User: The target is a zinc ribbon domain-containing protein from Myxococcales.

Target sequence: MLIACPECAHEVSDRAKSCPKCGFPIAEHVAEQLAAQRAEVERTSRERTGTETDCTPCKGRGFVMLKWQDDRGEERQGFTWCERCDETGRVPVVRSTEGYWAVDLAHIDAFIAGEIGPDSPHVESLGREPPPPPSYPPPKGKADAAGSAHADREANGPADDSGPTGS

Starting binder: PSREERRTLRAAADSLMDHQRAFRKGEMELPRLRRRVERMLEFFREEYREASPELRERWRRLVEEAEELLRAVEAA

Reply: All structures and outcomes here are computed predictions, and none comes from an experiment.

User: The first step is R32Y. Does it do anything to binding at all?

Reply: Yes, it weakens predicted binding greatly. On the binder's second helix, R32 forms salt bridges with the target's D86 and E87. With tyrosine there, the complex cannot be modelled reliably. A bulky, uncharged ring may fit poorly beside this acidic loop, though the lost charge need not be the cause. The starting design remains the baseline.

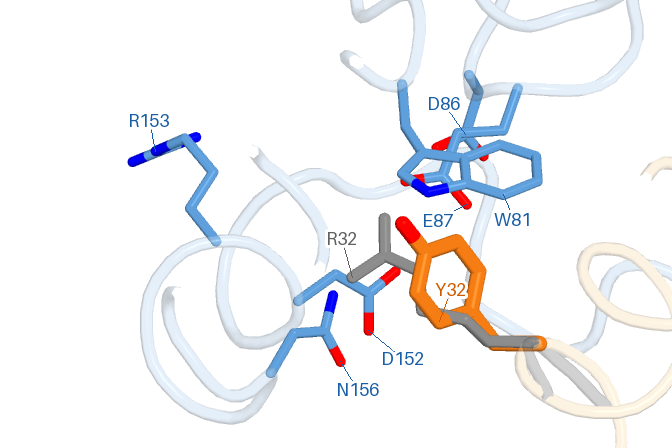
R32Y laid onto the earlier pose near the target's W81, D86 and E87, with the old side chain gray, the new one orange and target residues blue. Throughout, dashed lines are the polar contacts of just the one model drawn; the text goes by what most predictions agree on, which may be fewer bonds.

User: Rate S15P as positive, negative or null for affinity.

Reply: Strongly negative, by the prediction. S15 sits within the binder's first helix, against the target's F79, and the variant has no dependable placement. Proline lacks the backbone NH that a helix needs for hydrogen bonding, so it probably distorts this stretch. The swap is dropped.

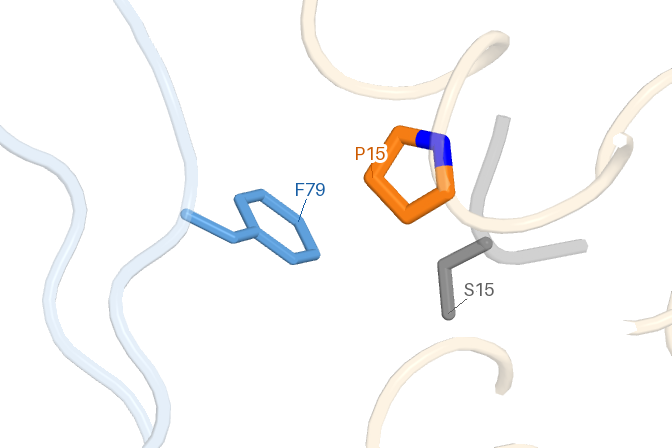
S15P beside the target's F79.

User: Does M40V sacrifice binding strength?

Reply: Yes, predicted strength falls, and the binder keeps M40. This second-helix methionine rests on the target's W81. Valine reaches both F79 and W81, but the binder's R39 loses a hydrogen bond to the backbone of the target's P137, and other contacts rearrange. A short, branched side chain may suit the helix and this aromatic surface less well than flexible methionine.

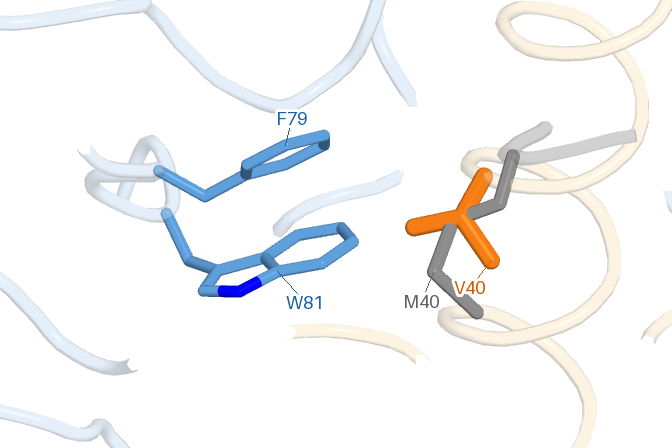
M40V with the target's F79 and W81.

User: What does E46F do to binding, if anything?

Reply: It strengthens predicted binding and becomes the baseline. E46, late in the second helix, pairs with the target's R61. Phenylalanine instead lies against the target's P137, P138 and A143. The binder shifts, and its E38 lets go of the target's K140. Aromatic rings stack well on prolines, which plausibly outweighs the lost salt bridge.

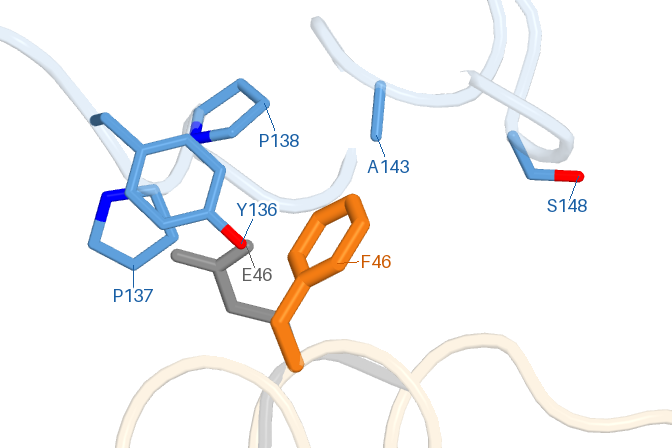
E46F near the target's P137, P138 and A143, with the old binder laid onto the new pose.

User: How would you rate R7I/A11W/H19A/R32N for affinity?

Reply: Very negative, most likely, as the model finds no trustworthy arrangement. In the baseline, R7 pairs with the target's E75, A11 nestles against its M65 and Q77, H19 touches its W81, and R32 pairs with its E87. Tryptophan could crowd the space alanine occupies, but no swap can be blamed individually. None is kept.

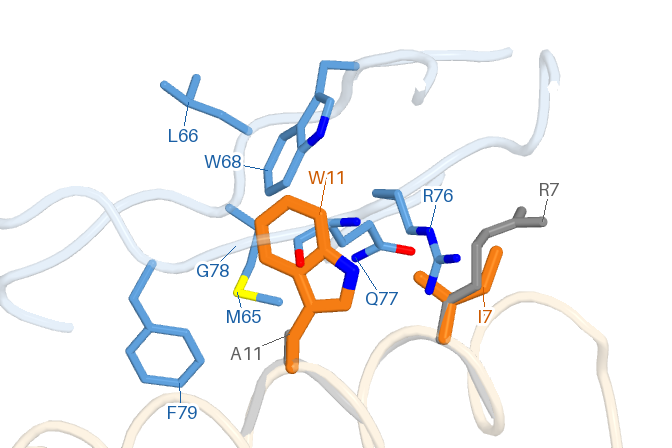
A11W and R7I laid onto the earlier pose near the target's M65, Q77 and F79.

User: Does E4T cost any binding strength?

Reply: Yes, a great deal in the prediction, so E4 stays. Near the start of the first helix, it only grazes the target's K67 in this baseline. Threonine brushes the target's Q77 instead, and the binder moves, separating its E42 from the target's P137. Such faint contacts at position 4 do not explain so large a drop.

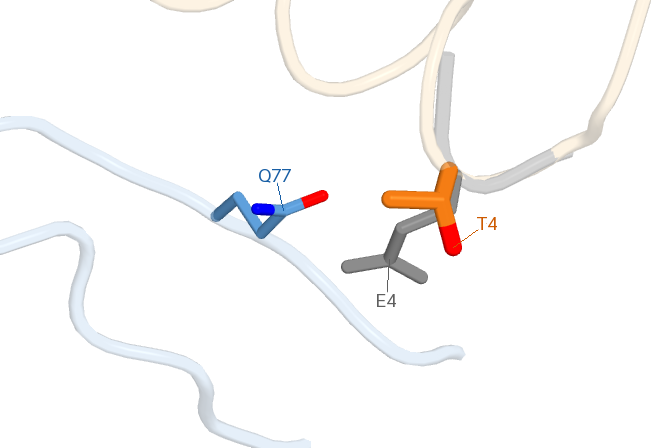
E4T by the target's Q77, with the old binder laid onto the new pose.

User: Does R39S affect binding at all?

Reply: Not really, it is predicted to be neutral, and the baseline stands. R39, in the second helix, touches the target's W81 and hydrogen-bonds to its T88 backbone, but also lies near its positively charged R90. Serine meets the target's F63 and W81 in a shifted pose. Relief from repulsion may offset the lost hydrogen bond.

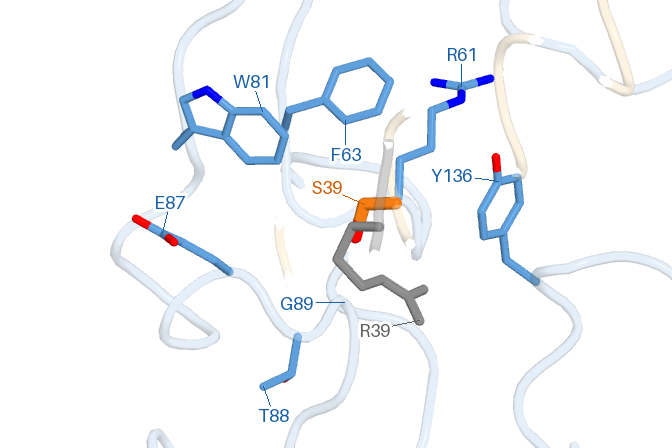
R39S among the target's F63, W81 and T88.

User: Is E4I/R10F/R39P/E47D positive, negative or null?

Reply: Heavily negative in the model, with no credible docked structure, so the set is discarded. Beforehand, E4 and E47 only skim the target and R10 makes no lasting contact, while R39 engages the target's W81 and T88. Since serine is tolerated at 39, a proline disrupting the helix is a reasonable suspect, but the other swaps may contribute.

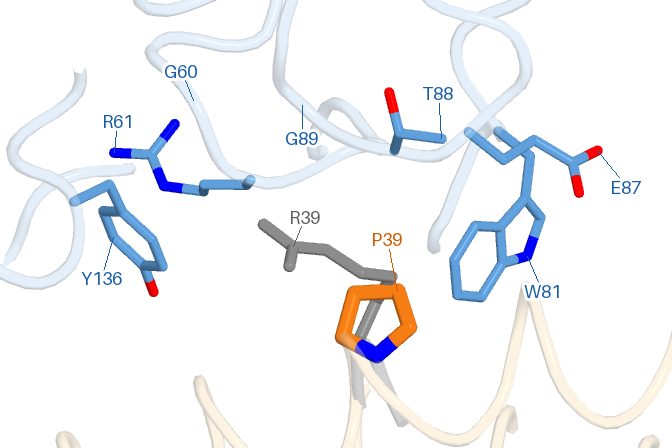
R39P laid onto the earlier pose near the target's W81, E87 and T88.

User: Does S15E give up binding strength?

Reply: No, predicted strength improves, and this is the new baseline. Glutamate keeps serine's contact with the target's F79 and adds a hydrogen bond to its W81. The binder's T8 also bonds to the target's Q77, although M40 slips off the target's F79. Glutamate seems a good match because, unlike proline, it favors a helix, and its carboxylate can reach the tryptophan's ring NH.

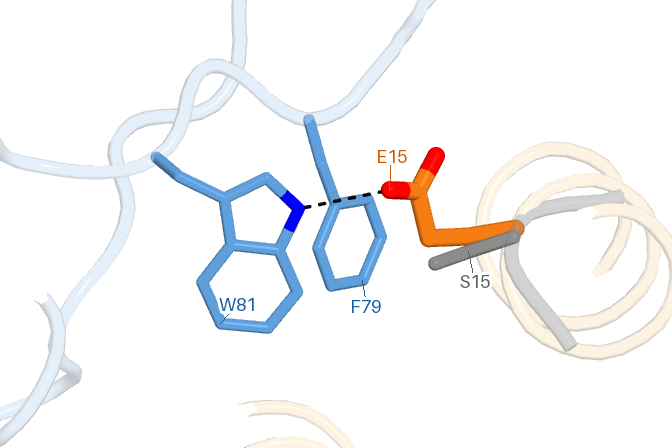
S15E next to the target's F79 and W81.

User: Does R61E, on the binder, change binding?

Reply: Not appreciably, according to the prediction, and it is not adopted. Position 61 lies in the third helix, where neither side chain has a lasting contact with the target. The pose moves and the binder's E50 leaves the target's A143, but the charge reversal appears too remote to matter.

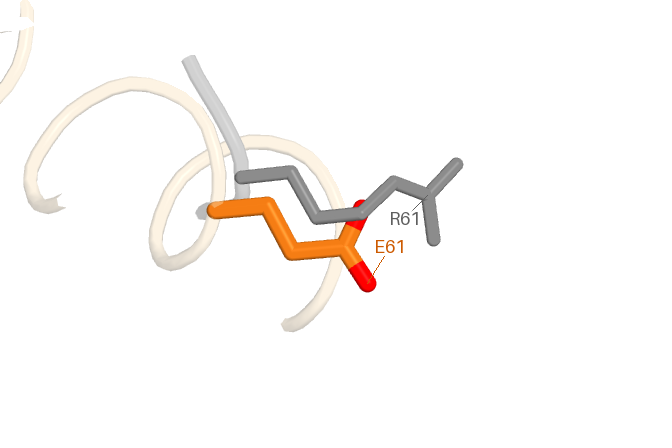
The binder's R61E, with no target residue close enough to draw.

User: What is your rating for E50Q?

Reply: Null, most likely, so the baseline is unchanged. E50, in the loop after the second helix, leans on the target's A143. Glutamine only brushes that residue and a few in the target's tail, while the binder's H19 loses touch with the target's W81. The charge at this peripheral position seems to contribute little.

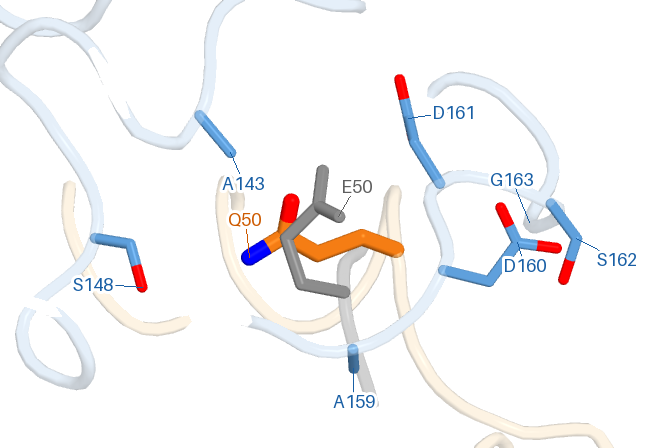
E50Q near the target's A143, S148, A159 and D160.

User: Is strength sacrificed with R32G?

Reply: No, predicted strength is preserved, though the baseline keeps R32. Arginine's salt bridge to the target's E87 disappears, and glycine makes no steady contact in its place. That bridge therefore looks dispensable here. The earlier tyrosine result more likely reflects the ring itself, with the caveat that it comes from a different baseline.

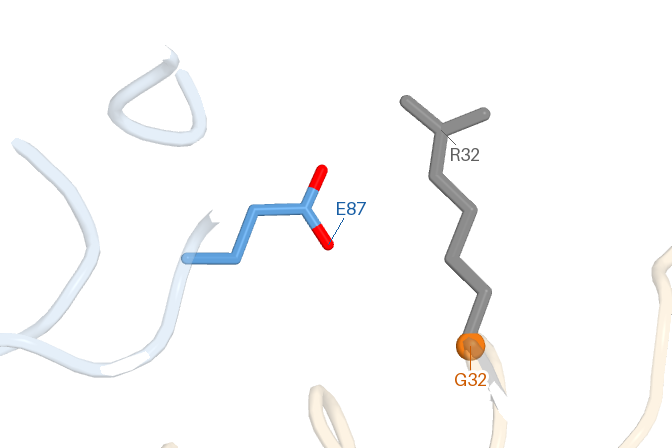
R32G opposite the target's E87.

User: Does R36W make any difference to binding?

Reply: Yes, it sharply weakens predicted binding and is set aside. From the second helix, R36 lies along the target's W81 and forms a salt bridge with its E87. Tryptophan leaves the binder without a convincing placement. Arginine offers a slender stem for the ring and a positive tip for the acid, a combination that a broad, neutral indole probably cannot replace.

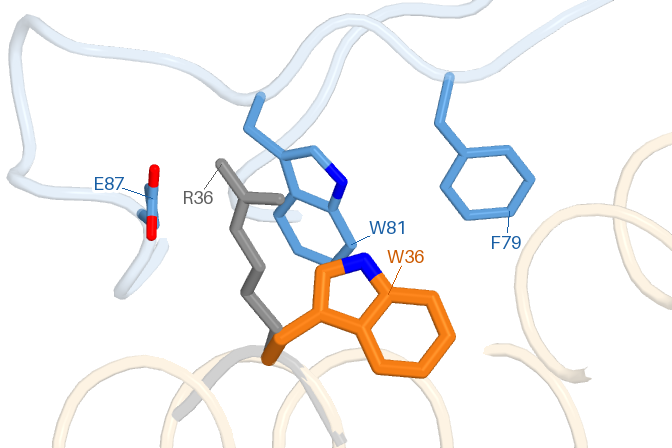
R36W laid onto the earlier pose by the target's F79, W81 and E87.

User: Rate R3N for affinity.

Reply: Null is the expectation, and R3 stays. At the start of the first helix, neither arginine nor asparagine holds on to the target in this design. The binder repositions and its E50 parts from the target's A143, apparently at little cost.

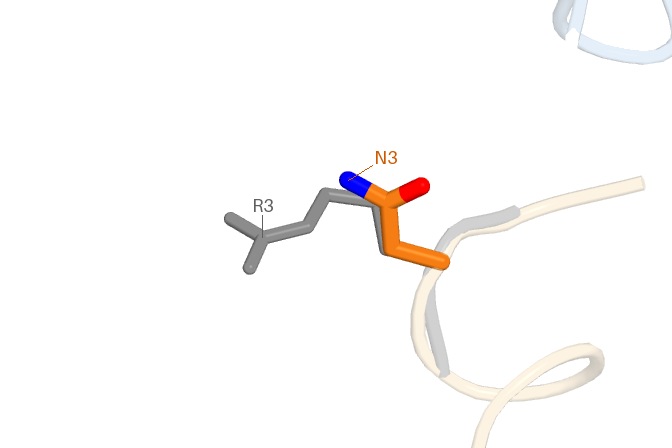
R3N with the old binder laid onto the new pose and no target residue near enough to draw.

User: Does R7L/A13R/E42D/E50P sacrifice strength?

Reply: No, modelled strength rises, and the whole set enters the baseline. L7 gives up arginine's salt bridge with the target's E75 but still lies against its E75 and Q77. In the shifted pose, the binder's R3 takes over that bridge, R35 switches from the target's D86 to E87, and M40 regains the target's F79. D42 keeps the target's P137 but loses its Y136, while R13 and P50 make no stable contact. The gain cannot be assigned to any single swap.

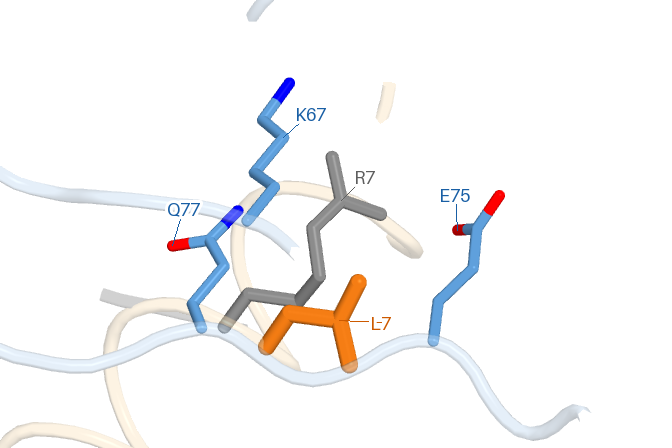
R7L with the target's K67, E75 and Q77.

User: Does E4L/F46V/E47W/R49D do anything to binding?

Reply: Yes, it weakens predicted binding, and the baseline holds. L4 loses glutamate's salt bridge to the target's K67. V46 still meets the target's P138 but leaves its P137 and K140. W47 trades a salt bridge with the target's R61 and a hydrogen bond to its Y136 for contacts with its N156, G157 and P158. Position 49 stays out of contact. The lost charge pairs and smaller side chain at 46 could all matter, but their effects are not separated.

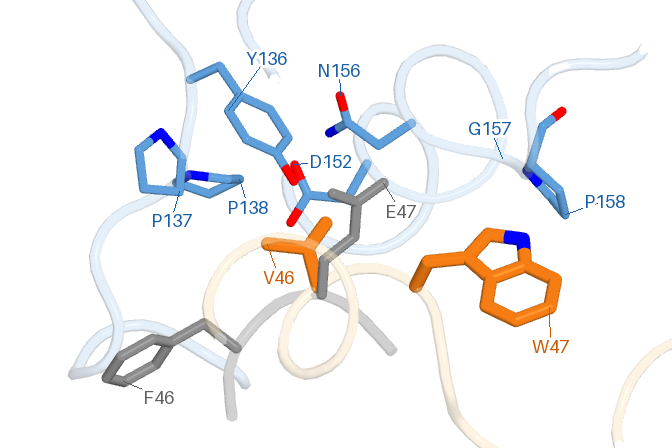
E47W and F46V near the target's Y136, P137, P138 and P158, with the old binder laid onto the new pose.

User: Positive, negative or null for L7F?

Reply: Negative, by the prediction, so leucine stays. L7 fits against the target's E75 and Q77, whereas phenylalanine only skims them. The binder shifts, gaining contact with the target's Y136 while F46 loses the target's K140. A rigid ring probably settles on this polar strand less easily than an aliphatic chain.

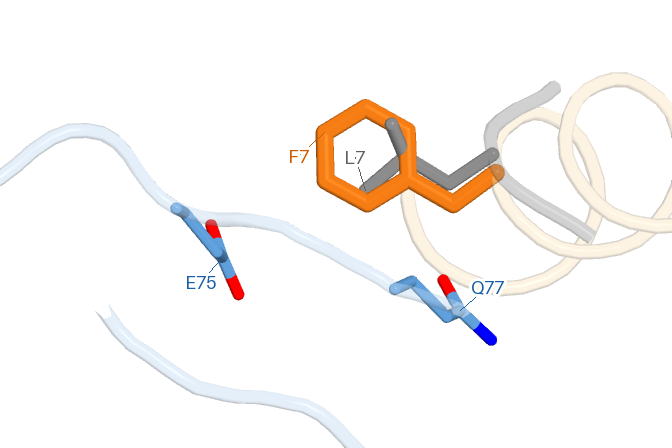
L7F by the target's E75 and Q77, with the old binder laid onto the new pose.

User: Which design comes out best, and what does this target want from a binder?

Reply: The best carries R7L/A13R/S15E/E42D/E46F/E50P. It is predicted to bind far better than the start, with a confidently modelled interface.

Final binder: PSREERLTLRAARDELMDHQRAFRKGEMELPRLRRRVERMLDFFRFEYRPASPELRERWRRLVEEAEELLRAVEAA

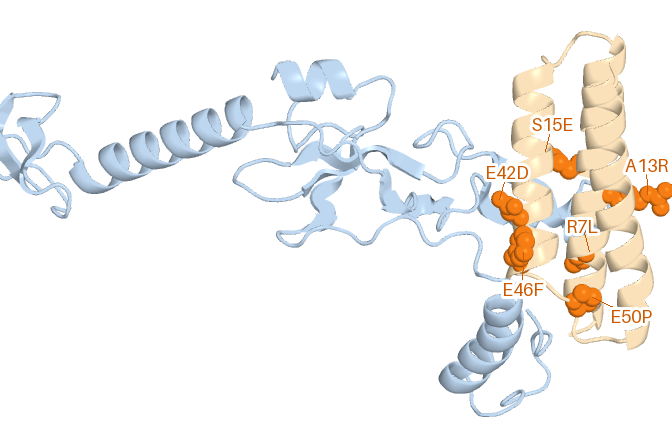
The whole final complex, with the target pale blue, the binder pale orange and side chains that differ from the start as orange spheres.

The predictions favor two intact helices gathered around the target's F79 and W81. On the first, they favor glutamate at 15 to hydrogen-bond with the target's W81, leucine over phenylalanine at 7, and retaining E4, which pairs with the target's K67 in the best design.

On the second, they favor arginine at 36 to span the target's W81 and E87, flexible methionine at 40 against its F79 and W81, and an aromatic ring at 46 on its P137 and P138. The binder's F43 and F44 add nonpolar contact, and E47 links the target's R61 and Y136, though none of these is changed alone.

Binder positions 3, 50 and 61 appear forgiving, and 32 and 39 tolerate small residues. The predictions argue against proline within the contacting helices, bulky aromatics at 7, 32 or 36, threonine at 4 and valine at 40.